# Substitutions in an antibody against a pyridoxamine 5'-phosphate oxidase domain protein

A helical proline, ringed by hydrophobic side chains of the starting antibody, is the landmark of this site. The target is a pyridoxamine 5'-phosphate oxidase N-terminal domain-containing protein, and the binder is an antibody Fv.

Target sequence: MNEVVKFLQENPVQYLATVGCDGKAKCHPFMFAGELGGKLWFCTNNQKDVYKDMQSNPNIEVSVSSPAYAWIRLSGEAVFENNMDAKKMCIQNPIVKGQYGDATNPIFEVFYLKNAHAVIADFSGNPPKEYNL

Starting design: VH: EVQLVQSGAEVKKPGESLKISCKGSGYTFTDFLIGWVRQMPGKGLEWMGIIVPGNSDTRYSPSFQGQVTISADKSITTAYLQWSSLKASDTAMYYCARLLAGSRTLRYDLWGQGTLVTVSS VL: DIVMTQTPLSSPVTLGQPASISCRSSQSLRFGNILTFLSWLQQRPGQPPRLLIYEASRRASGVPDRFSGSGAGTDFTLKISRVEAEDVGVYYCMQSLEEPYTFGGGTKVEIK

In silico complex, binder last:
């Protein structure tokens, strides 16, 4: 858990894959919001295609590489929840605050990953590290 | 061409109302926020506030809260700054600027040409 | 509010020579260990501001490579490696870490 959170926090330019409403692969720029209550949280805007995709099919995967060419693949099912503590955590990011102002904005949505699985790997020849979250 | 075009210079008297405009073109208007910045004669820049054009959500600097109204009409890709009762101290150049809120960045990447507002008795 | 302090107030320079402008914030402009919310703007005489540098060190599109930004935390520098006549104007740093967004007082670059 701590290694997954650390990797995501240190590498904020991430990409989130969805299954589009048309059944095709989609890839969206994204940013991890934080860990709260043992869950990995993200936020989005309910007017965006990424939100609509996740309503249609909640299966997603997040990937990001580090400057040292390690990478993470984090998969799970998106669960949207009107969780004010999670929204307040997300809004601490100046980019998120700039977009939405405060946690009560009606287009502002947060979600966590259910049945999350993470793989952290690199080119060292060491076996990948796996996490069931 | 990607641009913000502001309404022309205004000469007003104290107590008059005024609404100045900022029209965005050449890009998807609702993908960005619009901020307003004041520059008093011979002075630096002051952030007045921003609007999210997609839902008209607005936020103000405490110094300008209650002093001005920021609004937008996304159907004509235009943001507005308005006063219900101008004061001589409102004499300044007013800029609109487009705020890019990306995954890694939060920056004003495009500025209007400015609107000079002169309020004199 | 985050206070942004610029020095010098005026920087007269000879054409072709370097210029250096400092900006200090009253608190760190970092979020997490990586994101930095510092921009540099140029305002030529009679013109609106123009974005030069964002994220402390990244040049905006169309900005010549003679402009460079550096620094982290609370201390930032804008450098012009070889000043040209078109570089005359006032330069502002700006923070976007927290609202209200705030600007430095400006640095006037002029040819001597």
């Amino acid at each position: 858990m701590n290694e997954v959170v650390k990797f995501l926090q240190e590498n904020p330019v991430q990409y989130l894959a969805t299954v589009g409403c048309d059944g095709k692969a989609k890839c969206h720029p994204f940013m991890f919001a934080g860990e709260l209550g043992g869950k990995l949280w993200f936020c989005t805007n309910n007017q965006k295609d990424v939100y609509k995709d996740m309503q249609s099919n909640p299966n997603i995967e997040v990937s990001v590489s580090s400057p040292a060419y390690a990478w993470i693949r984090l998969s799970g099912e998106a669960v949207f929840e009107n969780n004010m503590d999670a929204k307040k955590m997300c809004i601490q990011n100046p980019i998120v605050k700039g977009q939405y102002g405060d946690a009560t904005n009606p287009i502002f949505e947060v979600f966590y990953l259910k049945n999350a699985h993470a793989v952290i790997a690199d080119f060292s020849g060491n076996p990948p590290k796996e996490y069931n979250l | 061409e990607v641009q913000l075009v502001q309404s022309g210079a205004e000469v007003k008297k104290p107590g008059e109302s005024l609404k100045i405009s900022c029209k965005g073109s050449g890009y998807t208007f609702t993908d960005f926020l619009i901020g307003w910045v004041r520059q008093m004669p011979g002075k630096g820049l002051e952030w007045m506030g921003i609007i999210v054009p997609g839902n008209s959500d607005t936020r103000y600097s405490p110094s300008f809260q209650g002093q001005v109204t920021i609004s937008a009409d996304k159907s004509i890709t235009t943001a507005y700054l308005q006063w219900s009762s101008l004061k001589a101290s409102d004499t300044a150049m007013y800029y609109c600027a487009r705020l890019l809120a990306g995954s890694r960045t939060l920056r004003y990447d495009l500025w209007g040409q400015g609107t000079l507002v002169t309020v004199s008795s | 509010d985050i206070v942004m302090t610029q020095t010098p107030l005026s920087s007269p320079v000879t054409l072709g020579q370097p210029a250096s402008i400092s900006c200090r914030s009253s608190q760190s402009l970092r979020f997490g260990n990586i994101l930095t919310f510092l921009s540099w703007l140029q305002q030529r005489p009679g013109q609106p501001p123009r974005l030069l540098i964002y994220e402390a060190s990244r040049r905006a599109s169309g900005v010549p490579d003679r402009f460079s930004g550096s620094g982290a935390g609370t201390d930032f520098t804008l450098k012009i490696s070889r000043v040209e006549a078109e570089d005359v104007g006032v330069y502002y740093c700006m923070q976007s870490l927290e609202e209200p967004y705030t600007f430095g007082g400006g640095t006037k670059v002029e040819i001597k």

All structures and outcomes here are model predictions, and experiments might show something different.

Binder residues carry H: or L: for the heavy or light chain, and target residues have no prefix. Numbering is sequential along each chain and follows no antibody scheme. Each mutant is compared with the template, the best design so far.

At the start, that proline, P94, touches L:F31, L:F37, L:L97 and H:L106. Elsewhere, L:I34 lies against E10 and P12, and H:R104 against V13. H:D57 hydrogen-bonds to N105, and H:R59 to the backbone of K97 and G98.

## L:F31S + L:S96Y + L:L97V

Q: What happens when L:F31S in CDR-L1 joins L:S96Y + L:L97V in CDR-L3?

A: The mutant ranks far lower. In the template, L:F31 covers Q92, N93 and P94, L:L97 meets P94, and L:S96 grazes it. The mutant has no reliable pose. Loss of hydrophobic cover around the proline is a plausible cause, but no single substitution can be blamed.

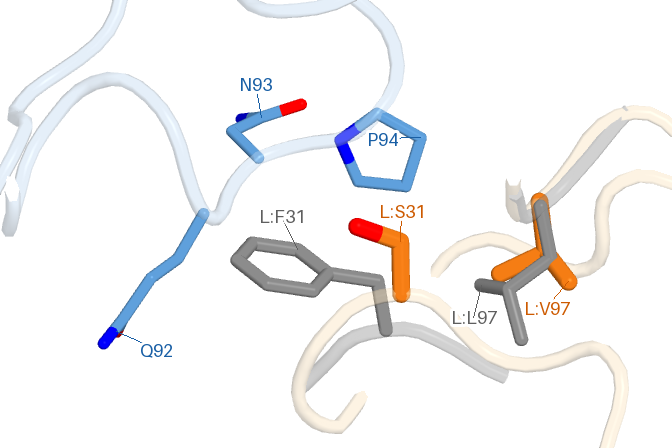
L:F31S and L:L97V are laid onto the template's pose near Q92, N93 and P94, with old side chains gray, new ones orange and target residues blue. In every panel, a dashed line is a polar contact in that particular model; the text follows the consensus of the predictions, so the two can differ.

## L:F31H

Q: How does exchanging one ring for another, L:F31H, fare alone?

A: It is predicted to be strongly deleterious. The binder can no longer be placed with confidence. Histidine is smaller and more polar than phenylalanine, which suggests that the surface from Q92 to P94 prefers a broader, more hydrophobic ring.

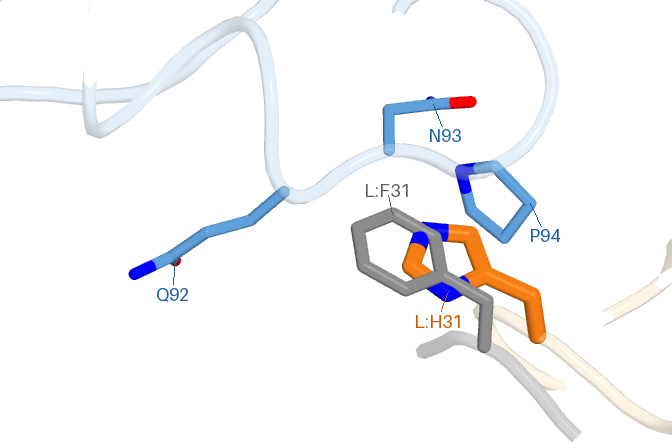
L:F31H is shown with Q92, N93 and P94.

## L:I34Q

Q: What does L:I34Q, farther along CDR-L1, do?

A: This is computed to be highly unfavorable, so the starting design remains the template. Isoleucine rests against E10 and P12, whereas the mutant's pose is uncertain. A flexible amide probably suits the nonpolar ring of P12 less well than a branched hydrocarbon does.

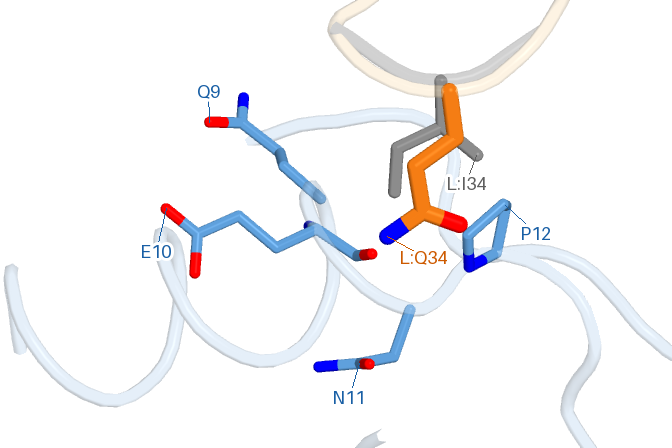
L:I34Q is laid onto the template's pose beside Q9, E10, N11 and P12.

## H:R104Y + L:E98D

Q: Where does H:R104Y + L:E98D, in CDR-H3 and CDR-L3, place the design?

A: It ranks higher and becomes the template. Where arginine met only V13, H:Y104 lies against P12, V13 and P29 and hydrogen-bonds to the backbone of Q14 and F30. L:D98 forms a salt bridge with K97, whereas the longer glutamate had no steady partner.

Nearby, H:S103 now touches P29 and bonds to its backbone, and the backbone of H:A101 bonds to Q99. Both substitutions add plausible interactions, so the credit belongs to the pair.

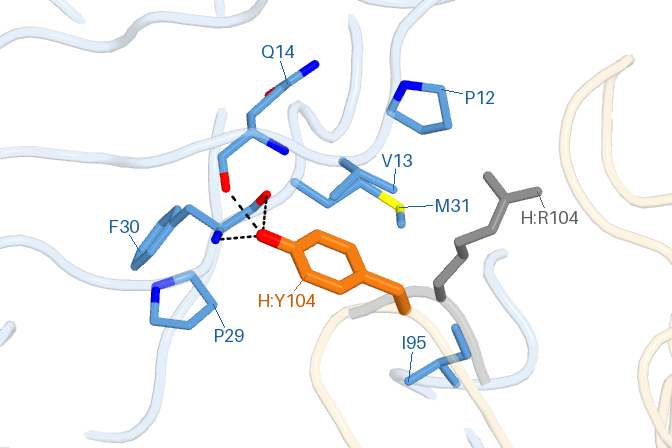
H:R104Y is shown among P12, V13, Q14, P29 and F30.

## H:L33N + H:Y104V

Q: What follows from H:L33N in CDR-H1 together with H:Y104V?

A: The pair is predicted to be severely deleterious, and no dependable pose emerges. H:L33 only brushed G98, while H:Y104 supplied both packing and hydrogen bonds. Valine lacks tyrosine's reach and hydroxyl, making it the likelier cause, although the two effects are not separated.

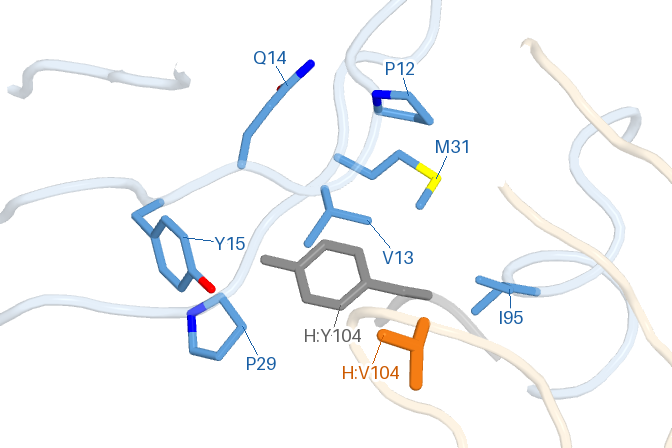
H:Y104V appears with P12, V13, Q14, P29 and M31.

## L:L97Y

Q: How does the design respond to an aromatic ring in CDR-L3, L:L97Y?

A: It ranks far higher, and the tyrosine is carried forward. Both the old and new side chains lie against P94, so the contacts alone do not explain the size of the gain. Aromatic faces often stack well on proline rings, which may be the advantage here.

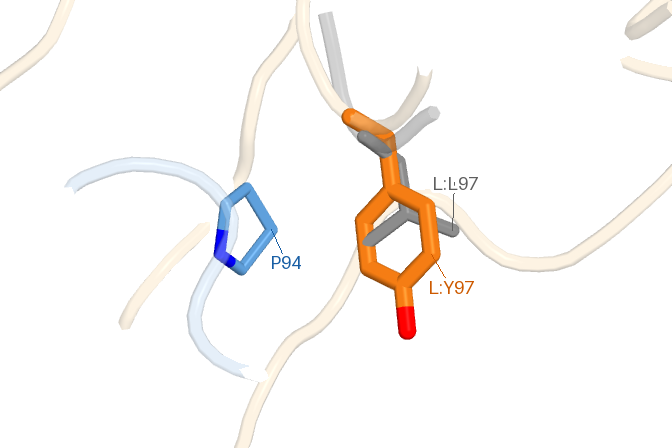
L:L97Y is shown beside P94.

## H:Y104N + L:F31N + L:F37W

Q: What if three aromatic positions change at once, as H:Y104N + L:F31N + L:F37W?

A: The combination is computed to be very unfavorable, and its pose is unresolved. The asparagines remove the rings that covered V13 and P29 on one side and Q92 to P94 on the other. Tryptophan might also crowd P94 and I95, where L:F37 fits, but its own effect is unknown.

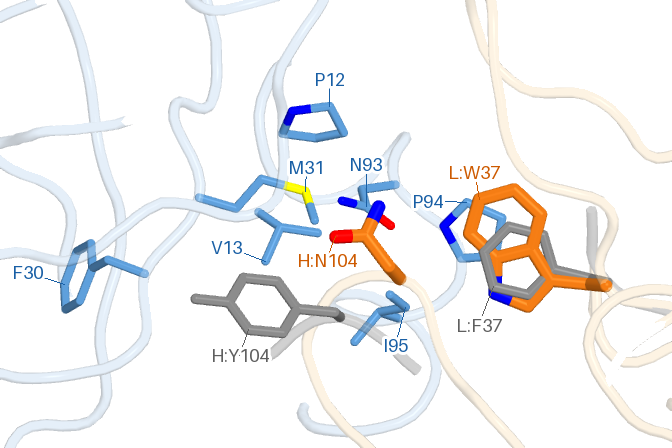
H:Y104N and L:F37W are laid onto the template's pose near P12, V13, F30, P94 and I95.

## H:V52R

Q: What comes of a long, charged side chain in CDR-H2, H:V52R?

A: It is predicted to be beneficial and enters the template. Valine hardly reached Q99. Arginine hydrogen-bonds to both the side chain and backbone of Q99 and leans on I107. Its length appears to bridge a gap, bringing hydrogen-bond donors to the target.

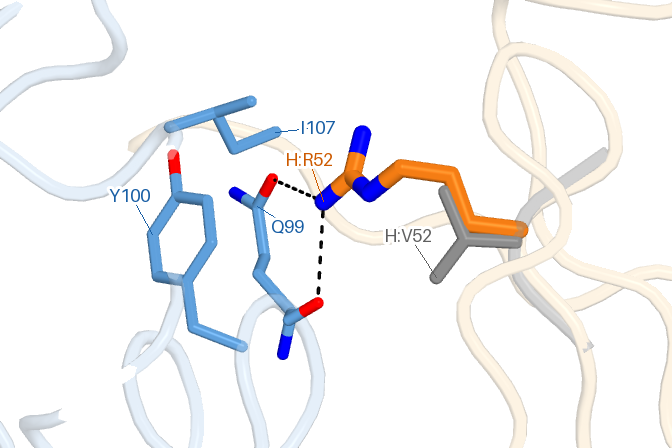
H:V52R is shown with Q99, Y100 and I107.

## L:F31Y

Q: Does adding a hydroxyl through L:F31Y matter?

A: The prediction is neutral, and the template keeps phenylalanine. Tyrosine covers Q92, N93 and P94 just as before. Set beside the histidine result, this suggests that the six-membered ring is the useful feature.

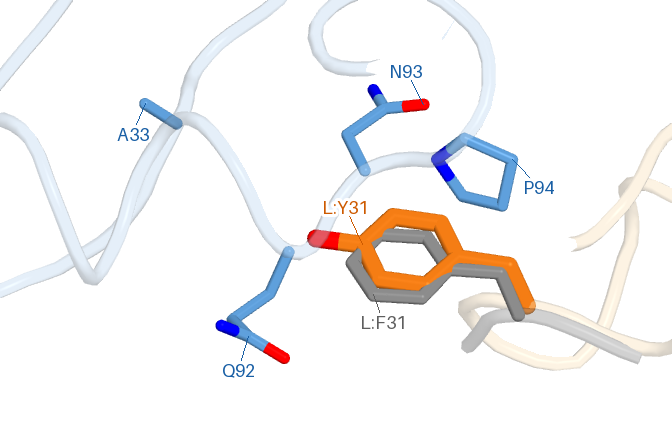
L:F31Y appears beside A33, Q92, N93 and P94.

## H:R52V + H:S103I + H:Y104L

Q: How does an aliphatic set, H:R52V + H:S103I + H:Y104L, compare?

A: It ranks lower. H:V52 gives up the bonds to Q99. H:I103 touches V13, P29 and F30 but lacks serine's bond to P29, and H:L104 meets P12 and V13 without bonding to Q14 or F30. L:L35 also loses M31. The new nonpolar contacts apparently fail to repay these losses.

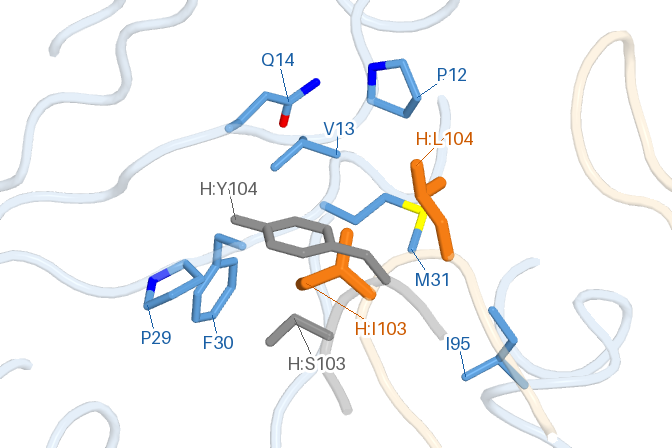
H:Y104L and H:S103I are shown with P12, V13, Q14, P29 and F30.

## H:R52H

Q: What is the effect of a different polar side chain, H:R52H?

A: Histidine is computed to be unfavorable, so arginine stays. The hydrogen bonds to Q99 disappear, leaving only glancing contact with Q99 and I107. Like valine, histidine seems too short to span the distance.

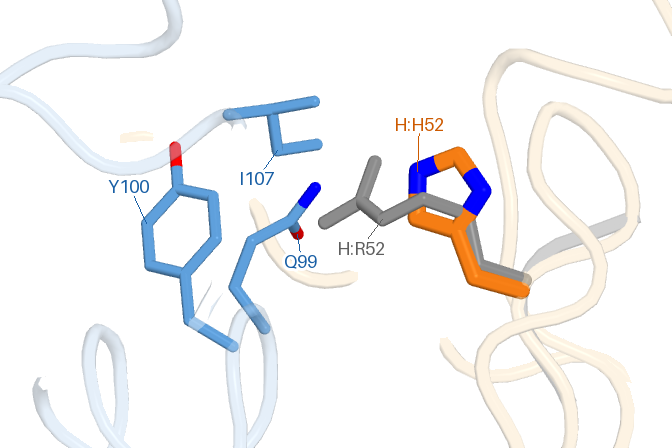
H:R52H is shown near Q99, Y100 and I107.

## H:S103F

Q: How does CDR-H3 fare with another ring, H:S103F?

A: The substitution is predicted to be deleterious. Phenylalanine still touches P29 but cannot make serine's hydrogen bond to its backbone. H:Y104 also loses its bond to F30, and L:L35 its contact with M31, suggesting that bulk here disturbs the neighbors.

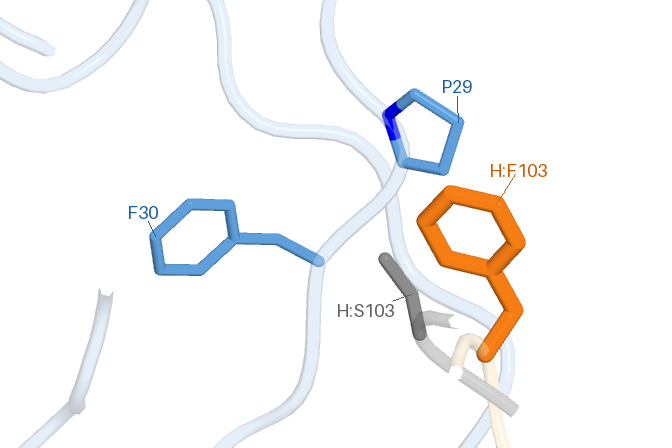
H:S103F appears with P29 and F30.

## L:F31Y + L:G32N + L:S96L

Q: What happens with L:F31Y + L:G32N + L:S96L, across CDR-L1 and CDR-L3?

A: The mutant ranks higher, and all three pass into the template. L:Y31 keeps the contacts from Q92 to P94. L:N32, like glycine, has no steady target partner, and L:L96, like serine, only skims P94. H:L106 loses contact with G98.

These contacts do not explain the gain. Since L:F31Y alone is neutral, the other substitutions or the combination presumably matter, perhaps by shaping the loops.

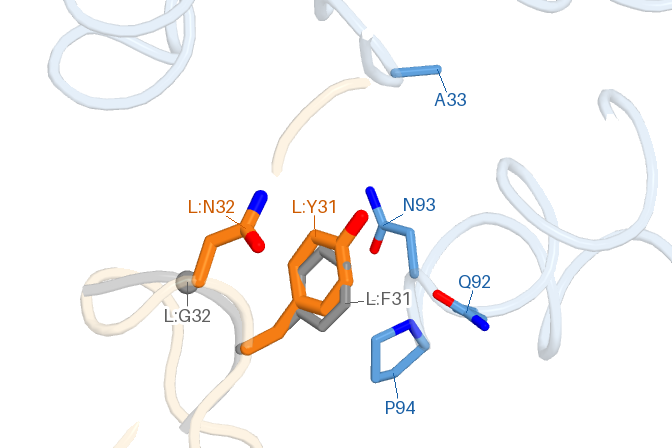
L:F31Y and L:G32N are shown with A33, Q92, N93 and P94.

## H:A101T

Q: Does a branched side chain in CDR-H3, H:A101T, move the ranking?

A: It ranks about the same, and alanine is retained. Threonine stays against Q99 but loses the hydrogen bond made by alanine's backbone, while H:L106 regains G98. The two changes may roughly cancel.

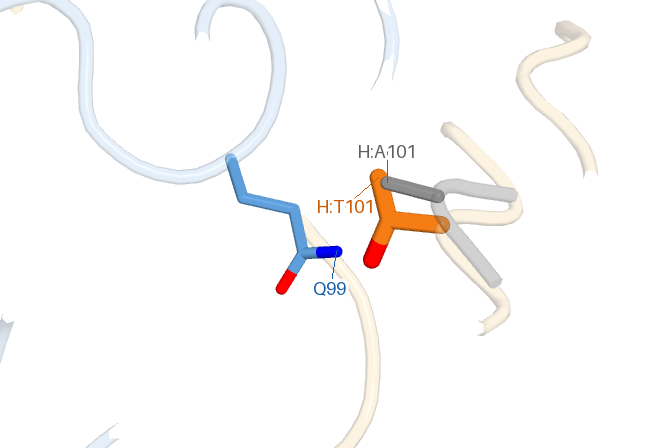
H:A101T is shown beside Q99.

## H:T105V

Q: What about trading a hydroxyl for a methyl in the same loop, H:T105V?

A: This is predicted to be neutral and is not kept. Either side chain makes only slight contact with I95. The H:A101 bond to Q99 and the H:R52 bond to its side chain drop out, but the backbone of H:G102 bonds to Q99 instead. H:Y104 adds packing against F30, and H:L106 against G98, so the interface seems to rearrange at little net cost.

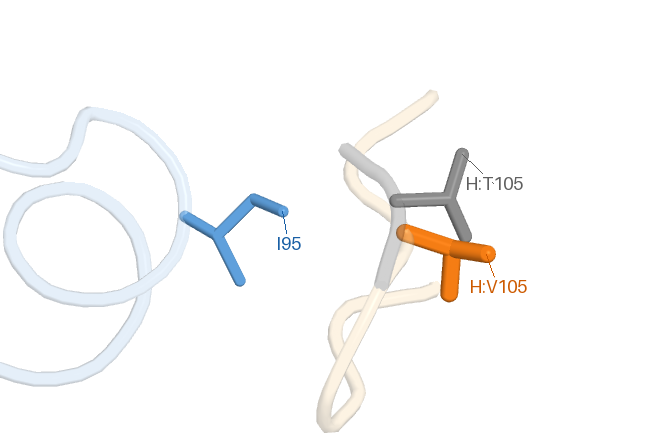
H:T105V is shown next to I95.

## H:S103Y + H:T105V + L:D98E

Q: Where does H:S103Y + H:T105V + L:D98E land?

A: It is computed to be unfavorable. H:Y103 touches P29 and F30 and hydrogen-bonds to K48, but gives up the bond to P29. L:E98 loses the salt bridge with K97 despite keeping the charge, and L:L35 leaves M31. The same Q99 bonds disappear as with H:T105V alone. Because that mutant is neutral, suspicion falls on the other two substitutions.

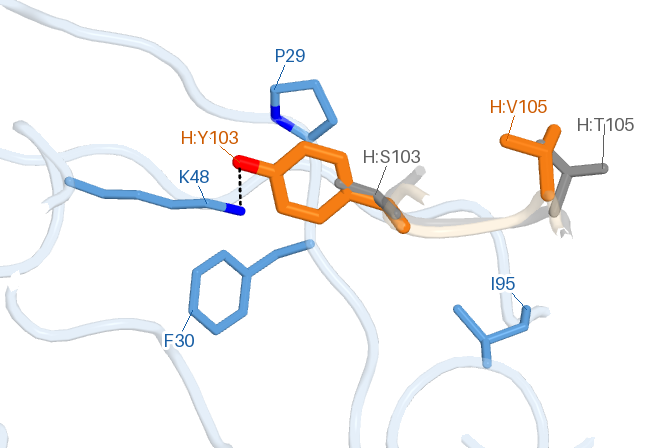
H:S103Y and H:T105V appear with P29, F30, K48 and I95.

## H:T105G + L:Y31M + L:L96I

Q: What results from H:T105G + L:Y31M + L:L96I?

A: The mutant ranks far lower. L:M31 touches only N93, where tyrosine also covered Q92 and P94. H:G105 and L:I96 remain marginal to I95 and P94, yet H:S103 lets go of P29 and H:A101 loses its bond to Q99. Glycine may loosen CDR-H3 while methionine uncovers the proline, though neither is tested alone.

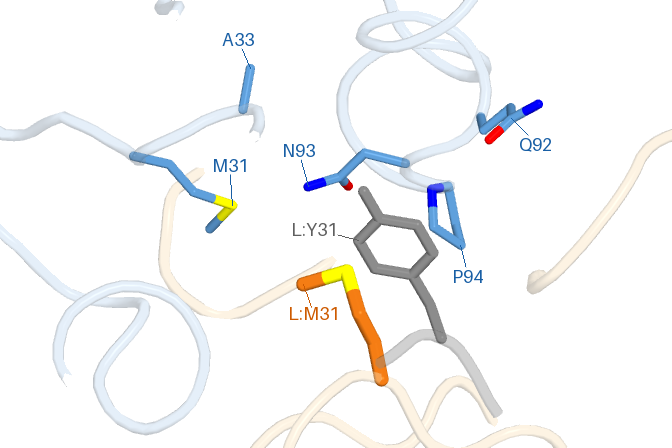
L:Y31M is shown with M31, A33, Q92, N93 and P94.

## The best design and what the target favors

The best design is the template that took in L:F31Y + L:G32N + L:S96L, and it also carries H:V52R + H:R104Y + L:L97Y + L:E98D. It ranks far higher than the start, and its interface is predicted with confidence.

Final design: VH: EVQLVQSGAEVKKPGESLKISCKGSGYTFTDFLIGWVRQMPGKGLEWMGIIRPGNSDTRYSPSFQGQVTISADKSITTAYLQWSSLKASDTAMYYCARLLAGSYTLRYDLWGQGTLVTVSS VL: DIVMTQTPLSSPVTLGQPASISCRSSQSLRYNNILTFLSWLQQRPGQPPRLLIYEASRRASGVPDRFSGSGAGTDFTLKISRVEAEDVGVYYCMQLYDEPYTFGGGTKVEIK

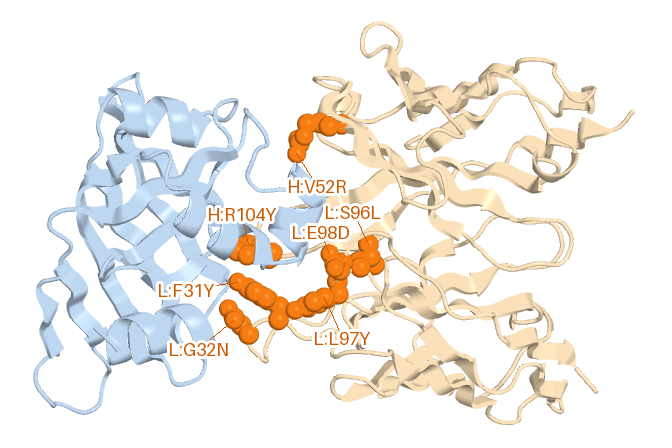
The whole final complex is shown with the target pale blue, the binder pale orange and side chains that differ from the start as orange spheres.

The predictions favor aromatic cover around P94: tyrosine at L:97 and phenylalanine or tyrosine at L:31, with L:F37 and H:L106 against neighboring I95. At L:34, beside P12, they prefer isoleucine to glutamine.

Around P29, the favored designs combine packing with hydrogen bonds to the target's backbone, through tyrosine at H:104 and a small serine at H:103. Among the charged positions, length appears to matter: arginine at H:52 reaches Q99, and aspartate at L:98 pairs with K97 where glutamate does not. The evidence for H:104 and L:98 comes only from combined substitutions. H:D57 and H:R59 keep bonds to N105 and G98 but are never varied.

Threonine at H:101 and valine at H:105 are each tolerated. The predictions argue against small polar residues, histidine or methionine at L:31, shorter side chains at H:52, bulk at H:103, and giving up the tyrosine at H:104.